Antibody Fv variants against an ACB domain-containing protein

The target, an ACB domain-containing protein from leotiomyceta or one domain of it: MPAQQSAEFKKAAEDSRKLKAKPTDNELLELYGLFKQGTQDPPFEQSKAPGMFELKEKAKRGAWEKVHKEGVTAANAQKKYVALVESLKKKYGHN

The starting Fv: VH: QITLKESGPTLVKPTQTLTLTCTFSGFSLTTYLIEISWIRQPPGKALEWLASIDHIDEKNYNPSLKSRLTVTKDTSKNQVVLTMTNMDPVDTATYYCARAEYFTLDYWGQGTLVTVSS VL: DIQMTQSPSSLSTSVGDRVTITCRASQDIKNNLAWYQQKPGKAPKLLIYDADTLQSGVASRFSGSGSGTDFTFTISSLQPEDVATYFCQQYNVVPFTFGQGTKLEIK

This is the structural model for those sequences.
Amino acid sequence: MPAQQSAEFKKAAEDSRKLKAKPTDNELLELYGLFKQGTQDPPFEQSKAPGMFELKEKAKRGAWEKVHKEGVTAANAQKKYVALVESLKKKYGHN
Amino acid sequence: QITLKESGPTLVKPTQTLTLTCTFSGFSLTTYLIEISWIRQPPGKALEWLASIDHIDEKNYNPSLKSRLTVTKDTSKNQVVLTMTNMDPVDTATYYCARAEYFTLDYWGQGTLVTVSS
Amino acid sequence: DIQMTQSPSSLSTSVGDRVTITCRASQDIKNNLAWYQQKPGKAPKLLIYDADTLQSGVASRFSGSGSGTDFTFTISSLQPEDVATYFCQQYNVVPFTFGQGTKLEIK
């Protein structure tokens, strides 16, 4: 079942697409992992692994796997996502 | 300032093994998403991606050449080494090492022409 | 392997003209496409990555667009220093294949 998304999480997702400058690749991967864990759509164990030669998709899945294996719940992933987006808004500016 | 430089023989006989060293500076191969890649370009022809090696020693090879290629690194010397076995005249090309950042090749060495002939 | 087909293979045009080069992938590569410039005797230089993102330090007259299988590279107003061969490269799936290149000349 997909996780219920908080109002703060939905707002943060919208804001993450409106930054004045592009975050680093590592910051984008961290956002991705927290977003996937926060939404559970699908849950990590029900998701399909990328192909052996899909290196960019493997990096994205690795970022998600890290959050999942640390035991971060969907609710806590949403909170961490919100905090990260707020940090990025301060770093890069926001429209 | 990020630089990369290829070194090794410029003339190789058929069947011999080619060994090229990439020496780089201005970054270290200890950073996530940073890799060293090898690319070659036969005279007047398209670039061909050969291999890569990243900060945790994960290696990827062009499947068509995998049996002939080995890539290794010495992080303390800022060096990556490519070996390619059983060289043939069709392997004559300029060989480049390049830095990849999240899989795009943002800094390249000057290249070294390797000629394979009897 | 994903085949990258560029067109045209060569192009001769005038300073100030708009230049358009296309690149077609044999299968969906999402936005995982880069454009490189290579001058004679030199290594390639990265201009555009992720289909439409300009590399730092690259002039704003260069741009890219597209997703999926069809991609376009544009020089809005050709300058004399833009004489070079231009290549696309996909990095969706290993091996990260290049197009055959487009040789750009000035009349």

Antibody residues carry H: or L: for the heavy or light chain and are numbered sequentially along each; target residues have no prefix. All structures and changes in binding come from computation, not measurement.

The site has two parts: helical Asp25, Asn26 and Leu29, with Lys22 in a loop, and the stretch from Phe53 to Lys60, where a loop enters a helix. Hydrophobic Phe53 and Leu55 lie among charged Glu54, Lys56 and Glu57. Each step mutates the template, meaning the best design so far.

Step 1 changes H:tyrosine 32 to valine, L:asparagine 32 to glycine and L:valine 93 to leucine. The originals respectively touch Leu29, hydrogen-bond to Lys56 and rest against Phe53. Predicted binding is greatly reduced. Leucine still meets Phe53, but the other two interactions go, and any of the three mutations could be responsible.

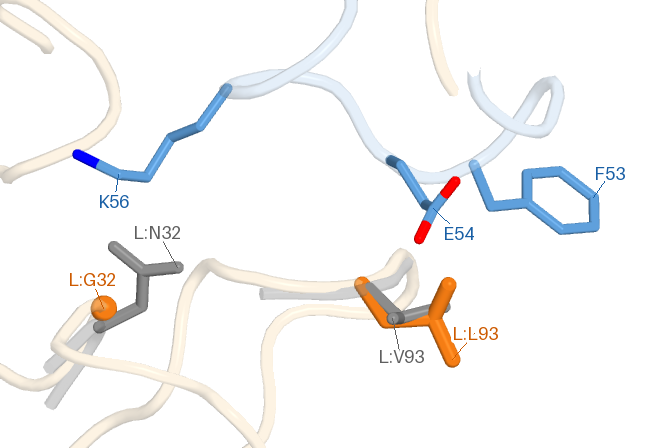
L:valine 93 to leucine and L:asparagine 32 to glycine, with old side chains gray, new ones orange, and target Phe53, Glu54 and Lys56 blue. Dashes in these pictures mark polar contacts in a single prediction; the description keeps to bonds found in a majority of the models.

Step 2 takes H:asparagine 60, which lies against Leu55, to tryptophan. The predicted effect is strongly negative. The complex cannot be modelled reliably, perhaps because the bulky indole has no room.

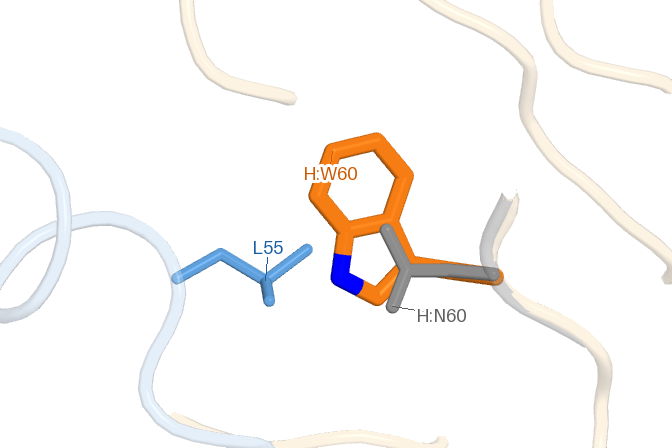
H:asparagine 60 to tryptophan near Leu55, overlaid on the template's pose.

Step 3 combines H:glutamate 58 to aspartate, L:lysine 30 to asparagine and L:valine 93 to methionine. The glutamate has no stable target partner, the lysine pairs with Glu57, and the valine meets Phe53. The variant is predicted to bind far more weakly. Methionine reaches Phe53 and Glu54, but the salt bridge disappears, which may contribute.

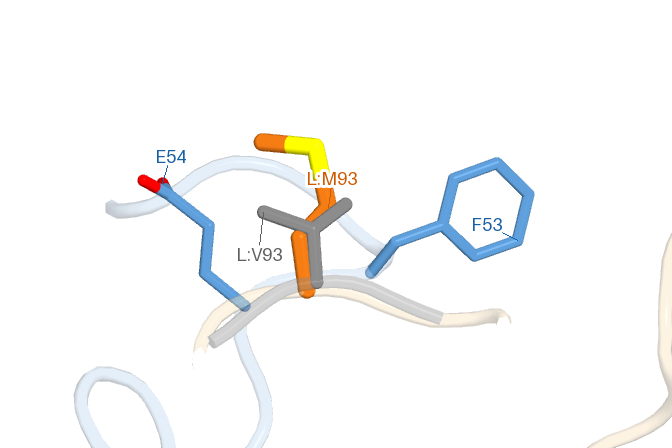
L:valine 93 to methionine, with Phe53 and Glu54.

Step 4 isolates L:valine 93 to methionine, against Phe53. Predicted binding is again greatly reduced. The contact persists, so the cause is unclear; a compact, beta-branched residue may hold this loop in better shape.

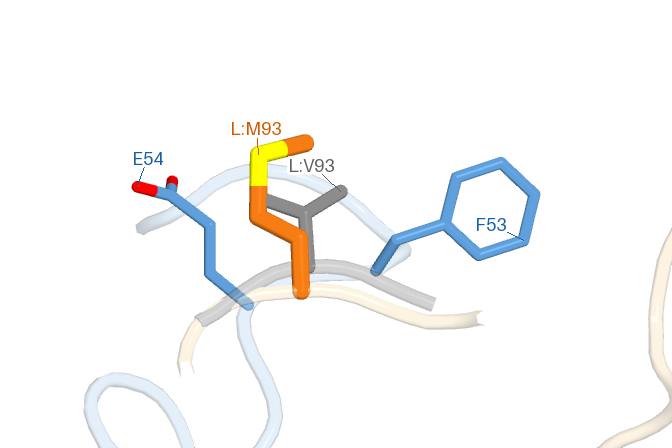
L:valine 93 to methionine beside Phe53 and Glu54.

Step 5 changes H:glutamate 101 to arginine, L:asparagine 92 to tyrosine and L:phenylalanine 96 to arginine. The glutamate sits near like-charged Asp25, the asparagine grazes Phe53 through Leu55, and the phenylalanine contacts Leu55. Predicted binding is essentially unchanged, and the template stays. H:Arg101 pairs with Asp25 and L:Tyr92 makes a backbone hydrogen bond with Leu55. Placing charged L:Arg96 against Leu55 and losing the L:Lys30 bridge may offset those gains.

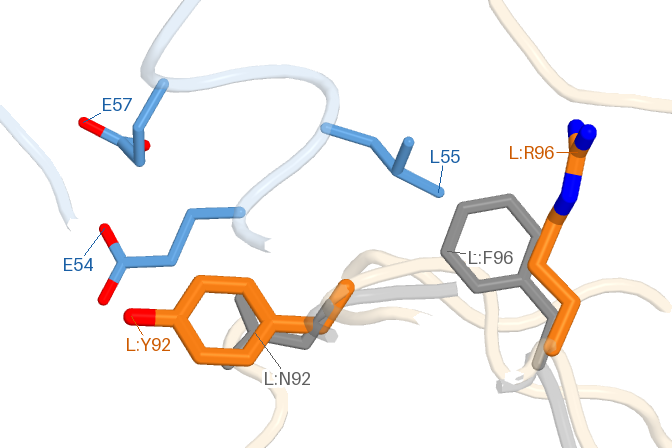
L:asparagine 92 to tyrosine and L:phenylalanine 96 to arginine, with Glu54, Leu55 and Glu57.

Step 6 pairs L:asparagine 92 to lysine with L:valine 94 to tyrosine. The asparagine only grazes the target, while the valine touches Phe53 and Leu55 and shares a backbone hydrogen bond with Phe53. Predicted binding is improved, and this becomes the template. L:Lys92 lies against Glu54 and bonds backbone to backbone with Leu55, while L:Tyr94 keeps only Leu55. L:Lys30 now pairs with Glu54, so positive charge around that acid may outweigh the lost contacts.

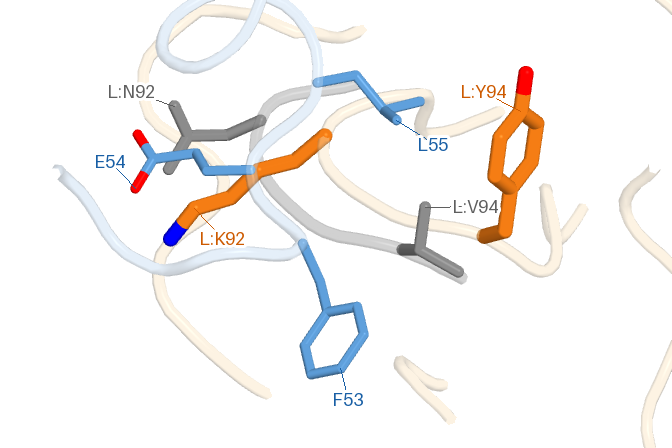
L:asparagine 92 to lysine and L:valine 94 to tyrosine, with Phe53, Glu54 and Leu55.

Step 7 mutates L:threonine 53, which has no lasting target contact, to aspartate. The predicted effect is neutral, and the mutation is set aside. A salt bridge to Lys22 forms, perhaps only repaying the cost of shedding water.

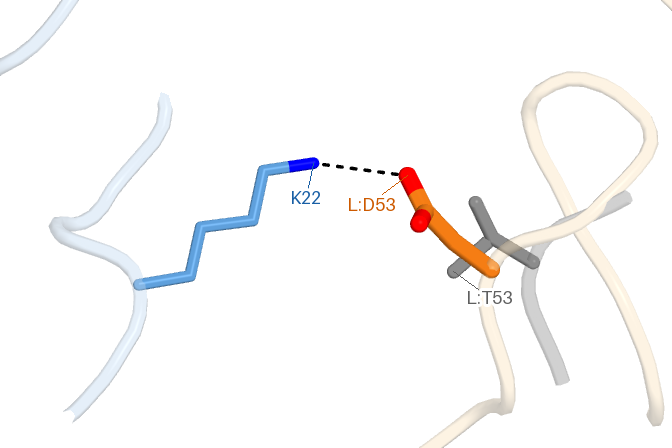
L:threonine 53 to aspartate, with Lys22.

Step 8 takes L:tyrosine 91, resting against Lys56, to asparagine. The variant is predicted to bind more tightly and becomes the template. Asparagine only brushes Leu55 and Lys56; a small, neutral polar group may accommodate the lysine better than the ring does.

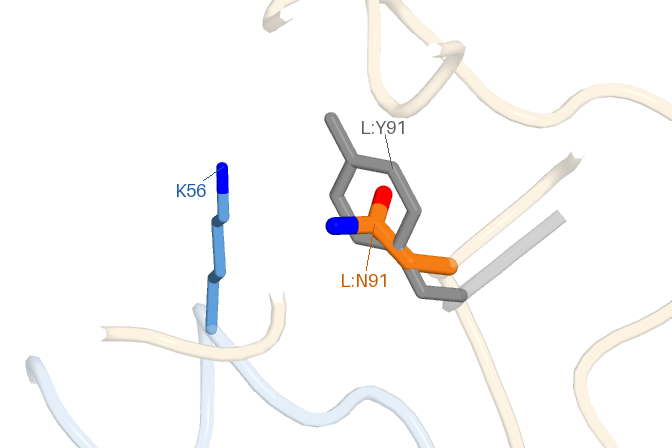
L:tyrosine 91 to asparagine, with Lys56.

Step 9 changes L:lysine 30, paired with Glu54, to histidine, and L:asparagine 91, beside Leu55 and Lys56, to isoleucine. The predicted effect is strongly negative. Both new residues make only glancing contact. The lost salt bridge and a nonpolar group near Lys56 are both plausible causes.

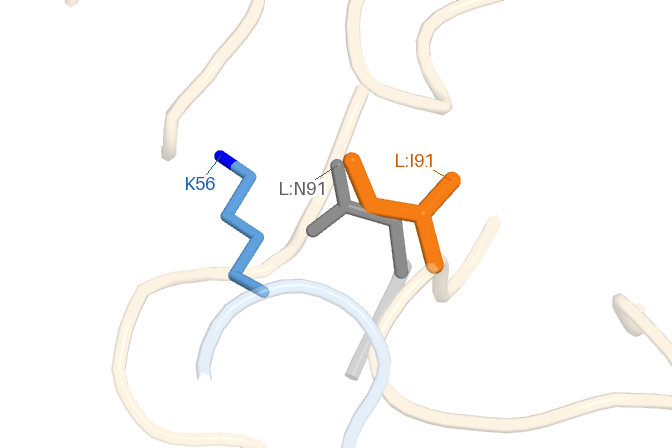
L:asparagine 91 to isoleucine, with Lys56.

Step 10 converts H:leucine 33, which contacts Asp25 and Leu29, to lysine. Predicted binding is sharply reduced. The lysine meets Ala59 instead, probably sacrificing useful hydrophobic packing with Leu29.

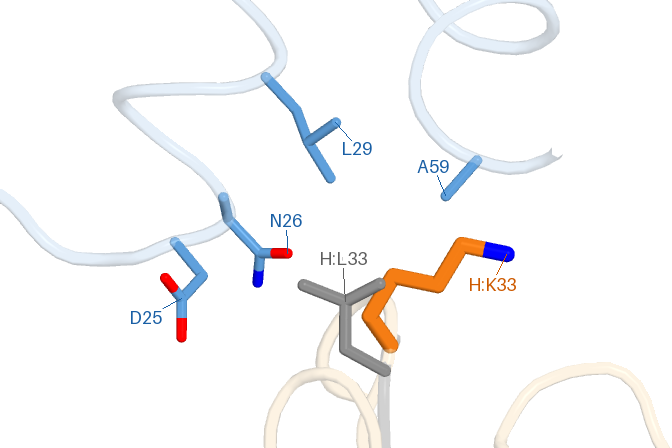
H:leucine 33 to lysine, with Asp25, Asn26, Leu29 and Ala59.

Step 11 changes H:tyrosine 102 to leucine and H:phenylalanine 103 to serine. The tyrosine spans Asp25, Leu29 and Lys56; the phenylalanine covers Leu55 and Lys56. This Fv is predicted to bind much more weakly. Its placement becomes uncertain, suggesting that one or both rings anchor it.

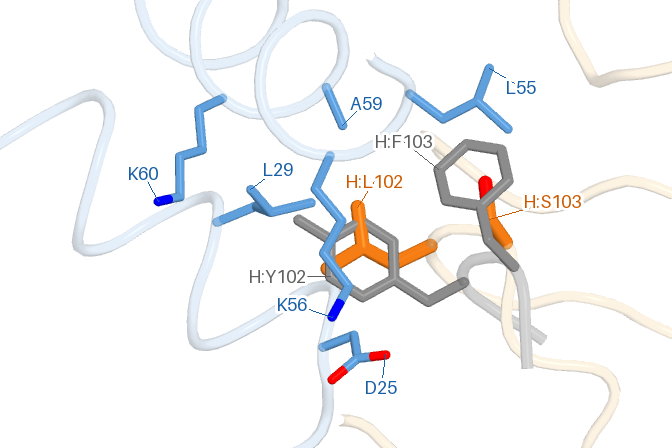
H:tyrosine 102 to leucine and H:phenylalanine 103 to serine, with Asp25, Leu29, Leu55 and Lys56.

Step 12 combines H:tyrosine 32 to aspartate, L:aspartate 50 to lysine and L:valine 93 to leucine. In the template, the tyrosine touches Asn26 and Leu29, the aspartate pairs with Lys56, and the valine meets Phe53. The predicted effect is large and negative. H:Asp32 gains a backbone hydrogen bond with Asn26 and leucine keeps Phe53, but L:Lys50 loses the bridge and faces like-charged Lys22. The charge reversal is a likely cause, though not isolated.

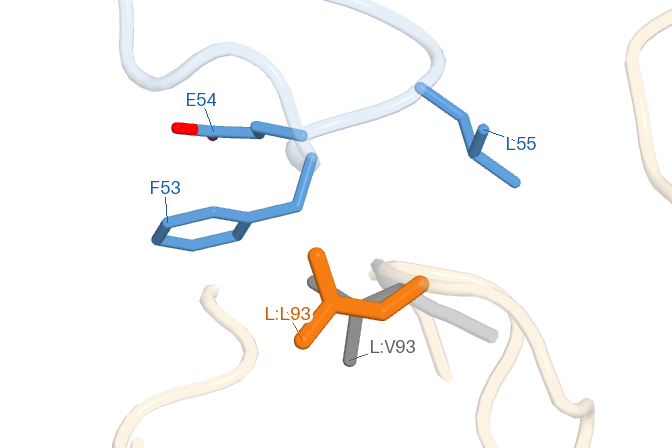
L:valine 93 to leucine, with Phe53, Glu54 and Leu55.

Step 13 changes H:tyrosine 32 to threonine, L:asparagine 91 to aspartate and L:lysine 92 to histidine. The originals respectively touch Asn26 and Leu29, brush Leu55 and Lys56, and pair with Glu54. Predicted binding is greatly reduced. L:Asp91 gains a bridge to Lys56, but histidine loses the one to Glu54 and threonine hardly reaches Asn26. The losses may dominate, or another acid near L:Asp50 may itself be costly.

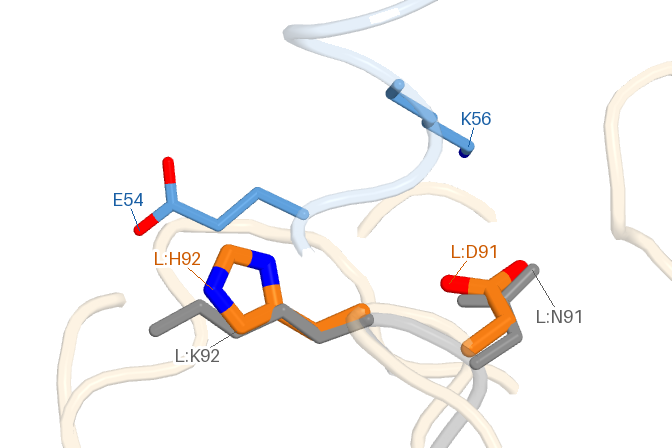
L:lysine 92 to histidine and L:asparagine 91 to aspartate, with Glu54 and Lys56.

Step 14 takes L:tyrosine 94, against Leu55, to leucine. The predicted effect is negative. Leucine keeps Leu55 and regains both packing and the backbone bond with Phe53, so the contacts do not explain the result.

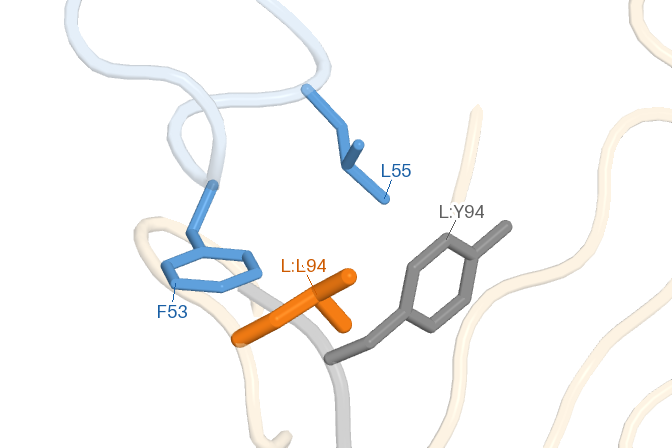
L:tyrosine 94 to leucine, with Phe53 and Leu55.

Step 15 changes H:tyrosine 102, across Asp25, Leu29 and Lys56, to glutamine, and returns L:asparagine 91, beside Lys56, to tyrosine. The variant is predicted to bind far more weakly. No dependable model of the complex emerges. Undoing step 8 and removing the heavy-chain ring probably both contribute.

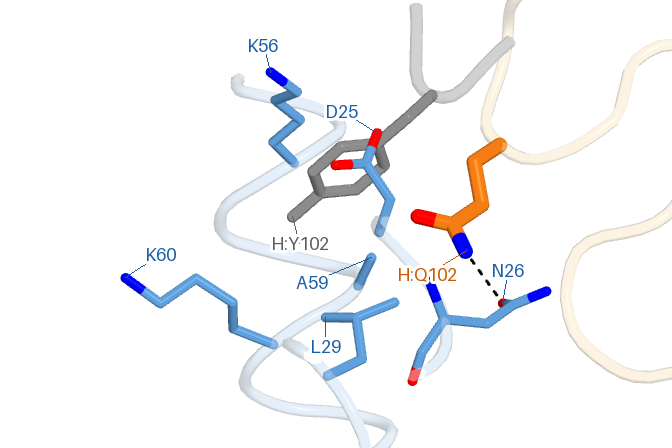
H:tyrosine 102 to glutamine, with Asp25, Leu29 and Lys56.

Step 16 mutates L:lysine 30, paired with Glu54, to glutamate, and L:phenylalanine 96, against Leu55, to methionine. Predicted binding is sharply reduced. Methionine still touches Leu55, but L:Glu30 sits near Glu57, and L:Lys92 also lets go of Glu54. Repulsion from this acidic patch is a plausible contributor.

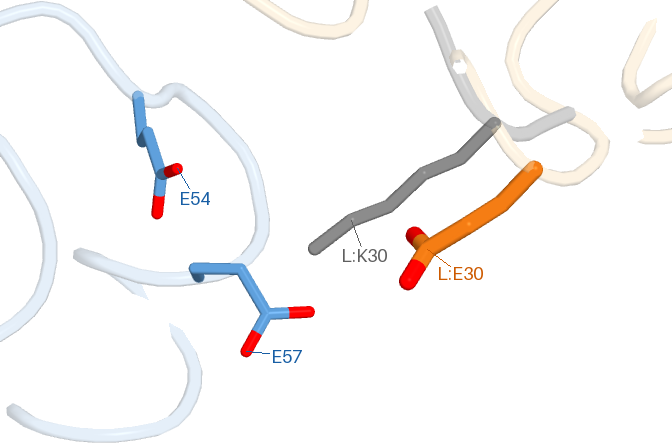
L:lysine 30 to glutamate, with Glu54 and Glu57.

Step 17 repeats L:threonine 53 to aspartate on the current template, where threonine still lacks a stable partner. Predicted binding is about unchanged, and the template stands. The Lys22 bridge forms again and seems worth little alone.

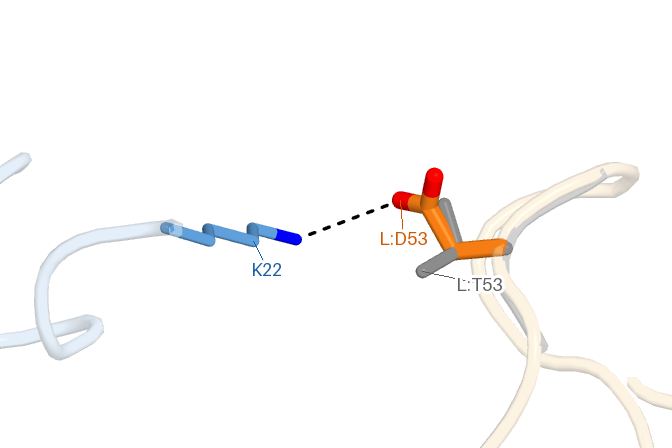
L:threonine 53 to aspartate beside Lys22.

Step 18 combines H:tyrosine 32 to asparagine, L:threonine 53 to aspartate and L:tyrosine 94 to valine. The first touches Asn26 and Leu29, the second has no steady contact, and the third meets Leu55. The predicted effect is positive, and all three are kept. H:Asn32 hydrogen-bonds to Asn26, L:Asp53 pairs with Lys22, and L:Val94 recovers its packing and backbone bond with Phe53. H:Asn60 and H:Pro63 return to Leu55 and Phe53, although L:Lys30 loses Glu54. The Fv may seat better overall, but no single mutation can be credited.

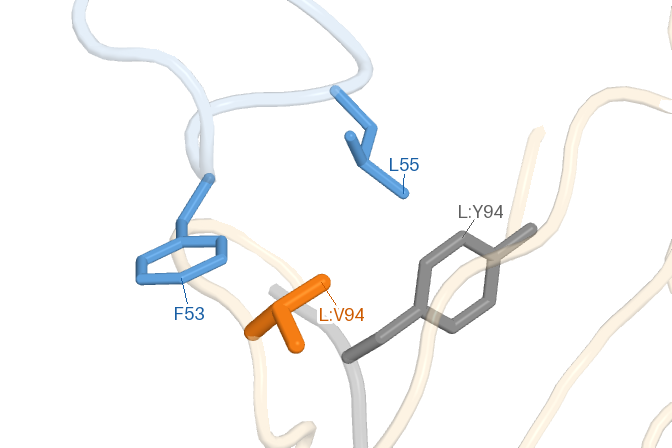
L:tyrosine 94 to valine, with Phe53 and Leu55.

This is the best design of the series, predicted to bind far more tightly than the start. It differs by H:Asn32, L:Asp53, L:Asn91 and L:Lys92, with L:Val94 back as it began.

Its sequence: VH: QITLKESGPTLVKPTQTLTLTCTFSGFSLTTNLIEISWIRQPPGKALEWLASIDHIDEKNYNPSLKSRLTVTKDTSKNQVVLTMTNMDPVDTATYYCARAEYFTLDYWGQGTLVTVSS VL: DIQMTQSPSSLSTSVGDRVTITCRASQDIKNNLAWYQQKPGKAPKLLIYDADDLQSGVASRFSGSGSGTDFTFTISSLQPEDVATYFCQQNKVVPFTFGQGTKLEIK

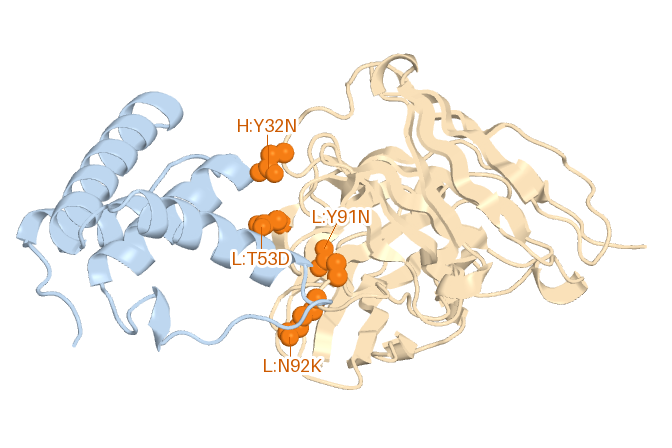
The whole final complex, target pale blue and binder pale orange, with side chains that differ from the start as orange spheres.

The predictions favor a hydrophobic core to this interface: aromatic H:Tyr102 and H:Phe103 across Leu29, Leu55 and Lys56, H:Leu33 against Leu29, and compact L:Val93 against Phe53. L:Val94 and L:Phe96 complete the cover of Leu55, though neither is tested alone.

Around that core they favor matched polar groups. In the best design, Lys56 is held by acidic L:Asp50 and hydrogen bonds from L:Asn32 and L:Asn91, while basic L:Lys92 pairs with Glu54, H:Asn32 bonds to Asn26, and H:Glu58 pairs with Lys58.

The clearest things to avoid are tryptophan at H:60, lysine at H:33, methionine at L:93, tyrosine at L:91 and leucine at L:94. Combined mutations also argue against removing the heavy-chain rings at H:102 and H:103, or losing the positive charge at L:30 or the negative one at L:50. An added salt bridge, such as the one to Lys22, need not improve predicted binding by itself.